Designing an antibody Fv against a Paragonimus CUB domain

The target is a CUB domain-containing protein from the lung fluke Paragonimus, and the sequence shown may be just one domain of it. Its site combines strands bearing hydrophobic side chains with loops rich in serine and threonine.

Target sequence: MHFSPVVKAQAECNNGVIASTSPITYPSIGNYPPNAFCNWRMEVAAGLRVKTTFSSVSIEPSTTPYNDFLLVFDGPTCTSAILAKITGSASPVVTSSDNNTSLMFISNGATQLTGFTASFASSKL

Starting Fv: VH: EVQLVESGGGLVQPGGSLRLSCAASGFTISSYAMHWVRQAPGKGLEWVASIEAKYGVKSYADSVKGRFTISADTSKNTAYLQMNSLRAEDTAVYYCAREAQYGGYYAGLGAFDYWGQGTLVTVSS VL: DIQMTQSPSSLSASVGDRVTITCRASQSIIFIFVAWYQQKPGKAPKLLIYSNSRLQSGVPSRFSGSRSGTDFTLTISSLQPEDFATYYCQQDSGFSPITFGQGTKVELK

Folding the sequences together gives this model.
């Protein structure tokens, strides 16, 4: 059975690890690989929200359908509502509606860049 | 205060060309992904093309690849759709639309929050 | 590519009715942006719901969106006279071209 990139990304959605420290830097060195699929889950105390600040974003720019992109989910899994799609050098500040945010990075292009840094903290807003 | 105004539609023979314009005000088009969406008379909506002017990246529906070119002139805050080799099935109202984004950052939400009024293109012999 | 099959194609309803419109994605996709639009004759579409269930600013709270698997639903909890229109779903998965459902015309009974 052949999986499309979309089906493959979906099948790996639940392998996220709760991040123990801020910030997350991906990749830790050099450029992200082609055909990457990585995810992260960030959780704060109940009753608080996750505020995520992106910096040093360098992801191959493209329009939909994307080559490389980073997704921000309003919840603990990739079935949660999607807050944003990030390519290029976009560096938003994203606040969840509850106490979890998850991220997913996907690359399928020939061009690999230096990725991103995500700093996260709890917020009442 | 956000406004999109399409122009350049009209009657054209098969094989002909037209250039549509989408003049934007109330926001800077280089900060957003811009799209063209068309609607044939009495029919549904069909996505045609996208541009992210900040990065100069573009995408097209298969039905228009090689015939249509999306572009932007950021100094005029205007997007364009150059339509060549027009066919009868290209007859439609053409809308330009802005992709919504998170928090004013270039982080797309995959939905179109503002649309122009549309411009009619009729391809008829 | 991902097709969105919208149902019903039309329905007749009275003011005050609860109306439900469904779009089904052609593929089993875990993450997807789904938006819902309202379009009145001679007018551009108006965004109602984005990111599957988020209400656009200025849209009445009687509109809501939800997802169950590959099924996406727009609900109008109590239909108002201004809600008679055609409704479209739209997907953006990031992996394939943006596509719209075929539309659902909501008419006064």
């Amino acid at each position: 059975m052949h999986f499309s990139p979309v089906v493959k990304a979906q099948a790996e959605c639940n392998n996220g690890v709760i991040a123990s420290t801020s910030p997350i830097t991906y990749p830790s060195i050099g450029n992200y690989p082609p055909n990457a699929f990585c995810n992260w889950r960030m959780e704060v105390a109940a009753g608080l929200r996750v505020k995520t600040t992106f910096s040093s974003v360098s992801i191959e720019p493209s329009t939909t359908p994307y080559n490389d992109f980073l997704l921000v989910f309003d919840g603990p899994t990739c079935t949660s509502a999607i807050l944003a799609k990030i390519t290029g050098s976009a560096s938003p500040v994203v606040t969840s509606s509850d106490n979890n945010t998850s991220l997913m990075f996907i690359s399928n292009g020939a061009t690999q860049l230096t990725g991103f840094t995500a700093s996260f903290a709890s917020s009442k807003l | 205060e956000v406004q999109l105004v399409e122009s350049g539609g009209g009657l054209v023979q098969p094989g002909g060309s037209l250039r549509l314009s989408c003049a934007a005000s109330g926001f800077t088009i280089s900060s957003y992904a811009m799209h063209w969406v068309r609607q044939a008379p009495g029919k549904g909506l069909e996505w045609v093309a996208s541009i992210e002017a900040k990065y100069g990246v573009k995408s097209y529906a298969d039905s228009v690849k090689g015939r249509f070119t999306i572009s932007a002139d950021t100094s005029k805050n205007t997007a364009y759709l150059q339509m060549n080799s027009l066919r009868a099935e290209d007859t439609a109202v053409y809308y330009c639309a802005r992709e919504a984004q998170y928090g004013g950052y270039y982080a797309g939400l995959g939905a179109f929050d503002y649309w122009g009024q549309g411009t009619l293109v009729t391809v008829s012999s | 590519d991902i097709q969105m099959t919208q149902s019903p194609s039309s329905l007749s309803a009275s003011v005050g009715d609860r109306v439900t419109i469904t779009c089904r994605a052609s593929q089993s996709i875990i993450f997807i942006f789904v938006a819902w639009y309202q379009q009145k004759p001679g007018k551009a579409p108006k965004l109602l719901i984005y990111s599957n269930s988020r209400l656009q600013s200025g849209v009445p709270s009687r509109f809501s969106g939800s997802r169950s698997g590959t099924d996406f639903t727009l609900t109008i909890s109590s239909l108002q006279p201004e809600d008679f229109a055609t409704y479209y779903c739209q997907q953006d998965s990031g992996f394939s071209p943006i596509t719209f459902g075929q539309g659902t015309k909501v008419e006064l009974k």

Residues are numbered sequentially along each chain, and binder residues carry VH or VL. All structures and outcomes here are computational predictions, not measurements. Each step edits the running best and is compared with it.

Step 1 makes VH Y105A + VL I98L, and predicted binding is improved. The alanine in CDR-H3 still rests on target P92, the leucine in CDR-L3 still meets target T64, and VH Y102 gains contact with target L83. The tyrosine ring at VH 105 seems dispensable, though neither edit can be credited alone. Both are carried forward.

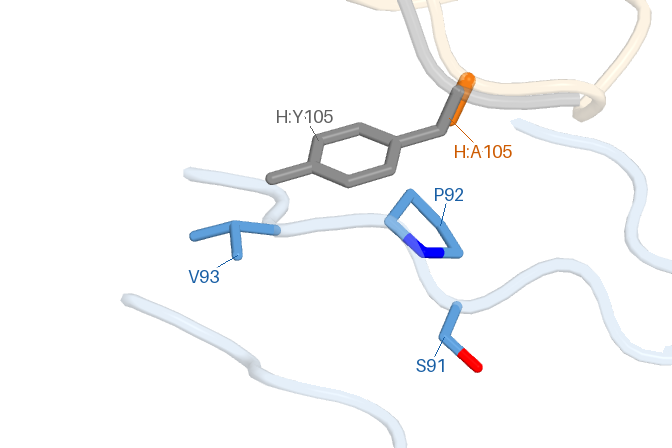
VH Y105A beside target S91, P92 and V93, with the old side chain gray, the new one orange and target residues blue. These views use one predicted model apiece and draw its polar contacts as dashes; the text goes by what most predictions agree on, which may be fewer bonds.

Step 2, VH L109E in CDR-H3, is predicted to be harmful. Leucine only grazes target I82 and L83, whereas glutamate packs against I82 and hydrogen-bonds to its backbone. However, VH Y102 loses its hold on target L83, V94 and T95, which probably costs more than the new bond provides. Leucine stays.

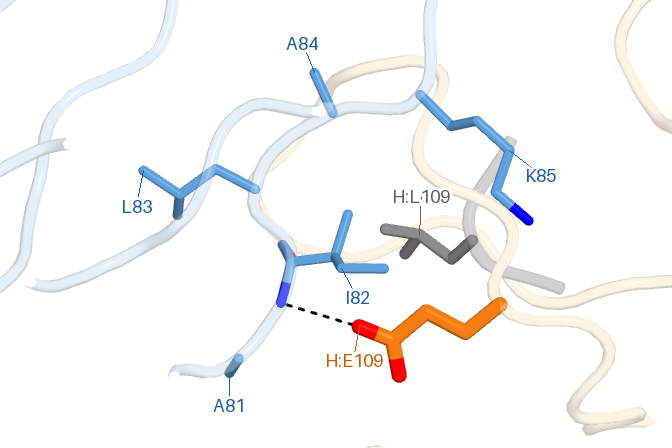
VH L109E beside target A81 through K85.

With VL P97V in step 3, predicted binding is unchanged. This CDR-L3 proline lies against target P65, which valine hardly reaches. Gains elsewhere, including a hydrogen bond from VH S50 to target T63, may compensate. Proline is retained.

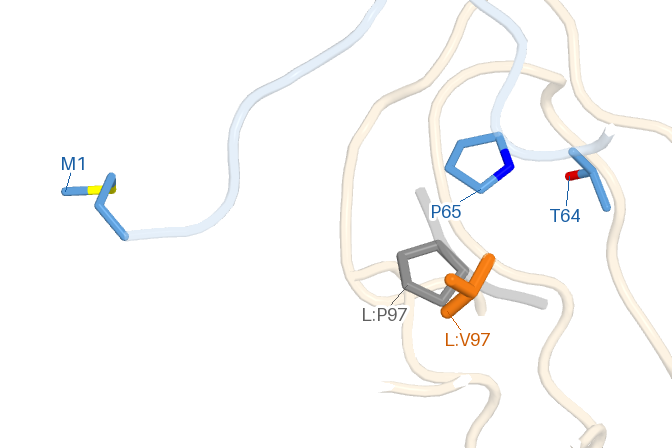
VL P97V near target M1, T64 and P65.

Step 4 tries VL R54T in CDR-L2, which is predicted to be neutral. Arginine forms a salt bridge with target D74 and packs on target A81, while threonine makes no lasting contact. The bridge apparently contributes little, as is common when water competes for the charges. The edit is not kept.

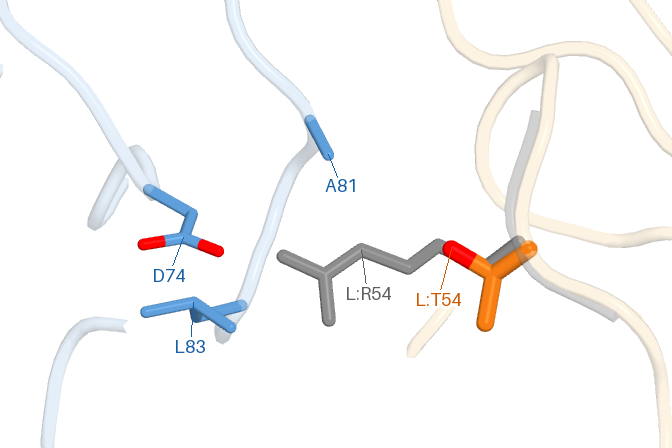
VL R54T near target D74, A81 and L83.

In step 5, VL D92N makes the modelled interaction much weaker. The CDR-L3 aspartate pairs with target K85, but asparagine, similar in size and uncharged, only brushes target T64 and Y66. VH Y102 also loses its contacts with target L83, V94 and T95. This salt bridge seems to help position the wider interface, and aspartate stays.

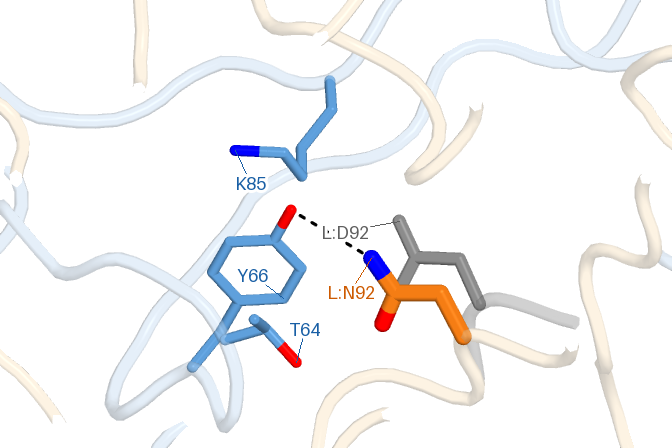
VL D92N near target T64, Y66 and K85.

Step 6, VL F95T + S96Y, is predicted to be strongly deleterious. Beforehand, the CDR-L3 phenylalanine covers target V6, F69 and I106, and the serine lies lightly against target T64 and P65. The variant has no reliable placement on the target, so its contacts cannot show which edit is responsible. Both are dropped.

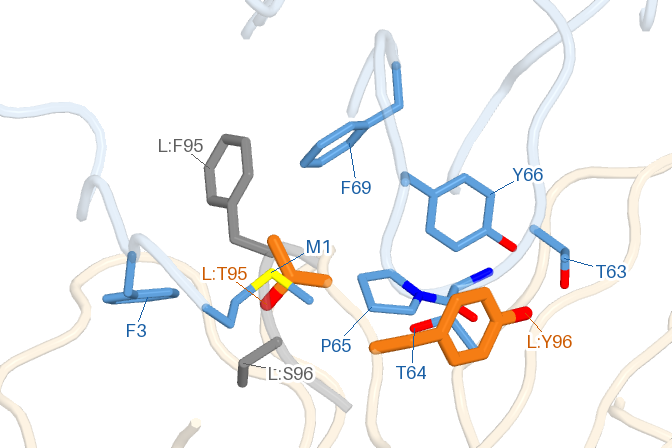
VL F95T + S96Y, laid onto the earlier design's pose, near target F3, T64, P65, Y66 and F69.

Predicted binding is reduced by VH V57S in step 7. The CDR-H2 valine packs along target P61, S62 and T63. Serine adds a hydrogen bond to the S62 backbone but gives up P61, suggesting that nonpolar contact with the proline ring is worth more. Valine remains.

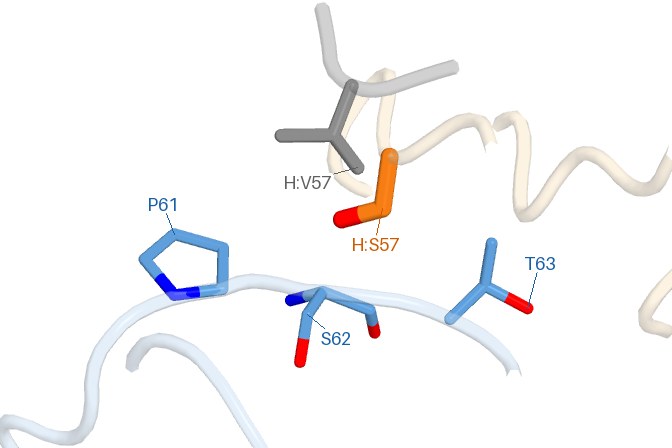
VH V57S beside target P61, S62 and T63.

Step 8 introduces VL F95P, and the modelled interaction gets stronger. Proline keeps target F69 but lets go of target V6 and I106. Meanwhile, VH W47 and the backbone of VL L98 gain contacts with target T64, although VH V57 loses target T63. Proline restricts the backbone and may hold CDR-L3 in a shape that suits this target loop. This becomes the running best.

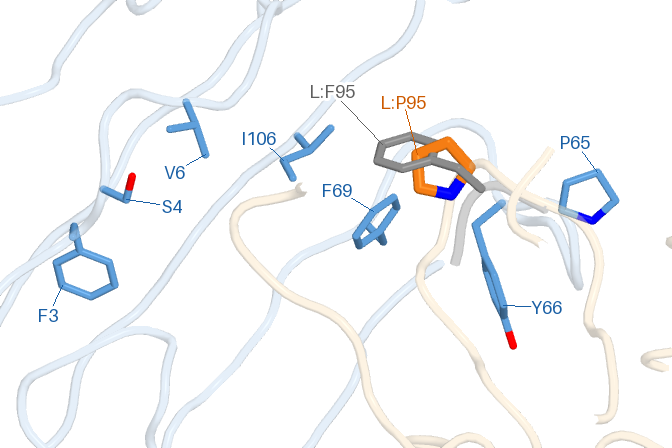
VL F95P near target V6, P65, Y66, F69 and I106.

Step 9 combines VL D92E + L98Y, and predicted binding is greatly reduced. The original residues hold target K85 and T64, respectively, and both replacements are larger. Crowding is possible, but the variant cannot be placed with confidence, so the cause is unresolved. Neither edit is kept.

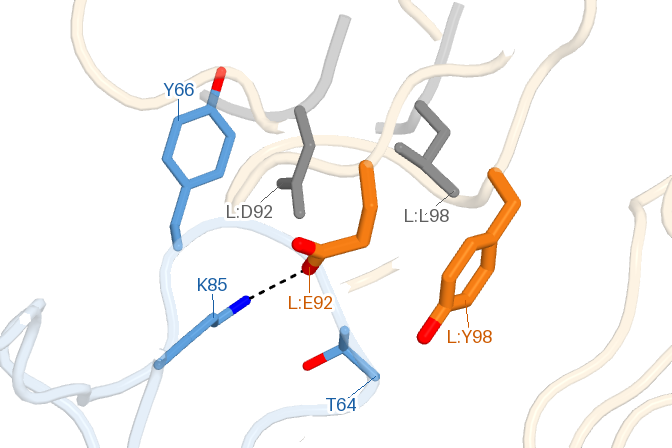
VL D92E + L98Y near target T64, Y66 and K85.

VH S31N, in step 10, is predicted to be harmless. Neither serine nor asparagine at this CDR-H1 position makes steady contact with the target, which fits the lack of change. The running best stays as it is.

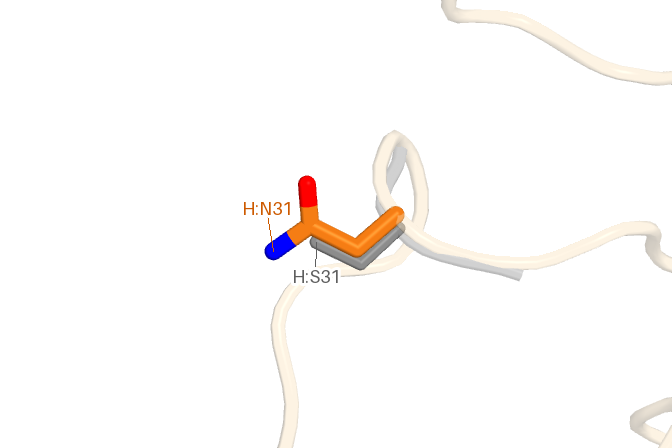
VH S31N, with no target residue close enough to be drawn.

For step 11, VL D92E + G94N, predicted binding is much weaker. Glutamate preserves the salt bridge to target K85, and asparagine, like glycine, bonds to the target Y66 backbone. Yet asparagine now packs on target F69, while VL P95 loses F69 and VL P97 loses target P65. Keeping the charge is evidently not enough, and either larger side chain could be disturbing CDR-L3. Both are discarded.

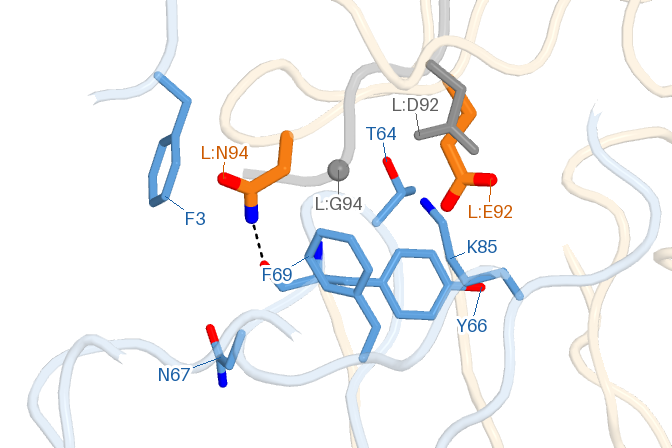
VL D92E + G94N near target T64, Y66, F69 and K85.

Step 12, VH S31N + VL F33H, is predicted to be beneficial. Histidine in CDR-L1 keeps phenylalanine's packing on target F73 and I82 and adds a hydrogen bond to the target S80 backbone. VL I30 also gains target T79. Since VH S31N was neutral alone and still lacks steady contact, histidine probably supplies the gain, its polar ring suiting a spot where hydrophobic side chains border accessible backbone. Both edits are carried forward.

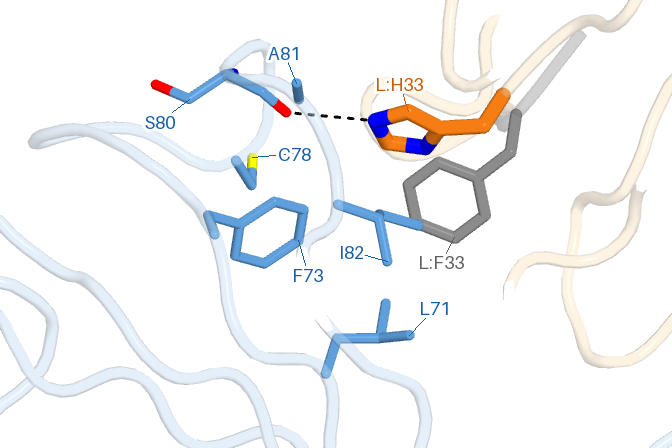
VL F33H near target F73, S80, A81 and I82.

The modelled interaction gets far weaker in step 13, with VH V57L + A107D. Leucine still covers target P61 and S62 and reaches T63, but the CDR-H3 aspartate loses alanine's packing on target A84. The binder shifts, and VH Y55 comes off target P61. Added bulk or a poorly accommodated charge could be responsible, and neither edit is kept.

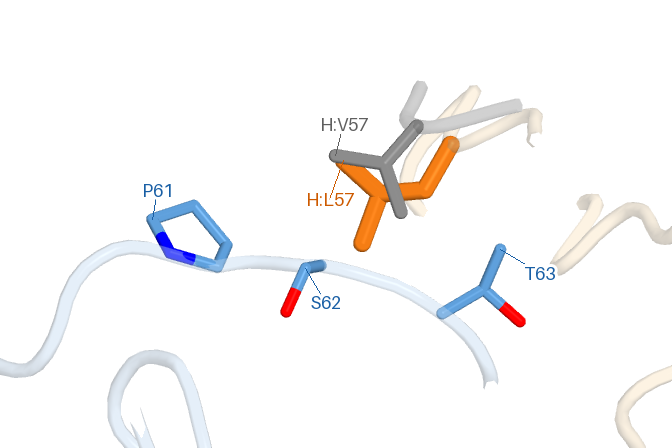
VH V57L beside target P61, S62 and T63.

Step 14, VH A111Y in CDR-H3, is predicted to be helpful. Neither residue steadily touches the target, so direct contacts do not explain the result. CDR-H2 does adjust: VH S50 trades packing for a hydrogen bond with target T63, VH V57 regains T63 as VH E52 loses it, and VH Y55 exchanges a bond to the target S89 side chain for one to the A90 backbone. The effect may be indirect, and the edit joins the running best.

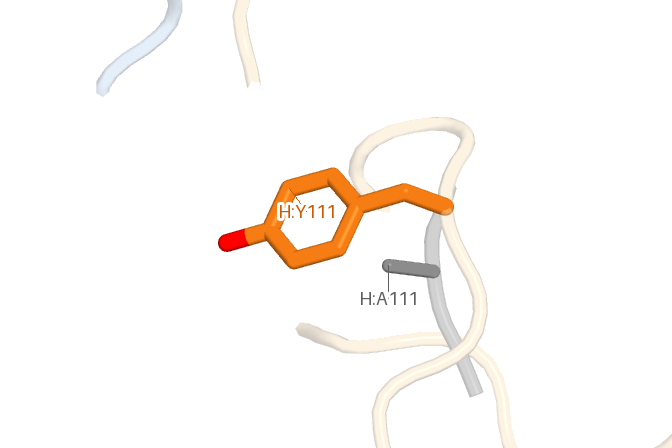
VH A111Y, with no target residue close enough to be drawn.

With VH A33N + VL S51V in step 15, predicted binding is weaker. The CDR-H1 position remains only marginally in contact. In CDR-L2, serine packs on target A81 and hydrogen-bonds to the target I82 backbone, whereas valine has no hydroxyl and scarcely meets either. That loss is a plausible cause, though the edits are not separated. Both are dropped.

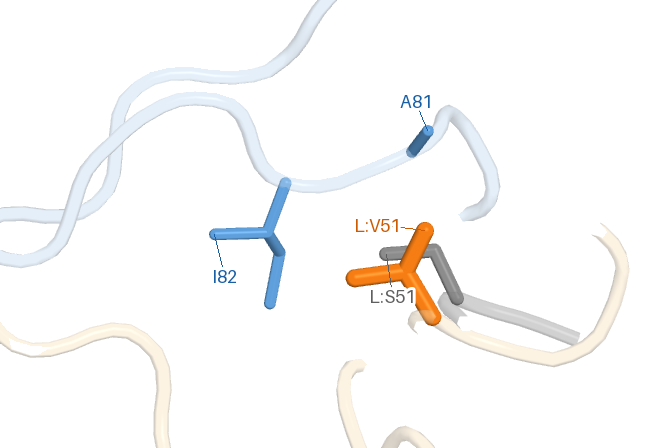
VL S51V beside target A81 and I82.

Step 16 makes VH K58H, and predicted binding is unchanged. Lysine and histidine at this CDR-H2 position both merely skim target T63, so the side chain appears to matter little. Lysine stays.

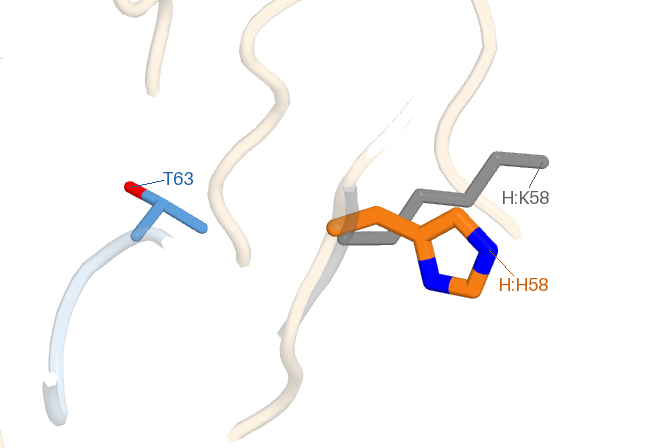
VH K58H near target T63.

The overall best is the design from step 14, carrying VH S31N + Y105A + A111Y and VL F33H + F95P + I98L. Its modelled interface is confident, and its predicted binding is much stronger than that of the starting design.

Final Fv: VH: EVQLVESGGGLVQPGGSLRLSCAASGFTISNYAMHWVRQAPGKGLEWVASIEAKYGVKSYADSVKGRFTISADTSKNTAYLQMNSLRAEDTAVYYCAREAQYGGAYAGLGYFDYWGQGTLVTVSS VL: DIQMTQSPSSLSASVGDRVTITCRASQSIIFIHVAWYQQKPGKAPKLLIYSNSRLQSGVPSRFSGSRSGTDFTLTISSLQPEDFATYYCQQDSGPSPLTFGQGTKVELK

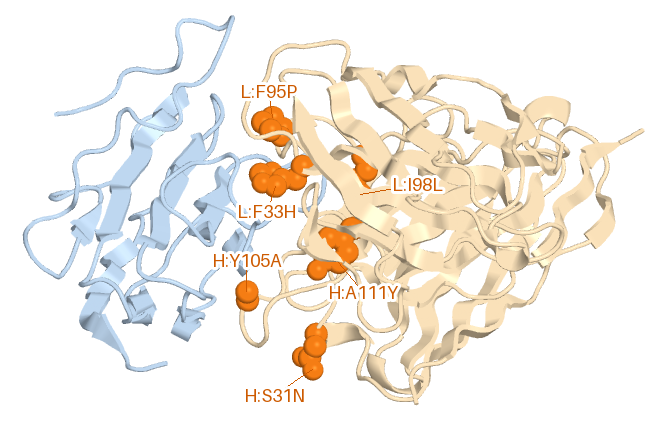
The final complex, with the target pale blue, the binder pale orange and side chains that differ from the start as orange spheres.

Against this target, the predictions favor aspartate at VL 92 facing target K85, within a CDR-L3 that has proline at VL 95 against target F69 and stays close to target T64 through Y66. They favor histidine at VL 33 beside target F73 and the S80 backbone, nonpolar valine at VH 57 against target P61, and tyrosine at VH 111, probably as indirect support. Serine at VL 51 appears worth keeping for its bond to the target I82 backbone. VH Y55, VH Y102, VL I30 and VL F31 supply much of the remaining packing, although none was edited.

The predictions disfavor removing the charge at VL 92, placing glutamate at VH 109, and exchanging packing at VH 57 for a hydrogen bond. Paired edits that add bulk to CDR-L3 also fare badly. VH 31, VH 58, VL 54 and VL 97 tolerate the replacements tried, so a modelled contact, even a salt bridge, is not always one the design needs.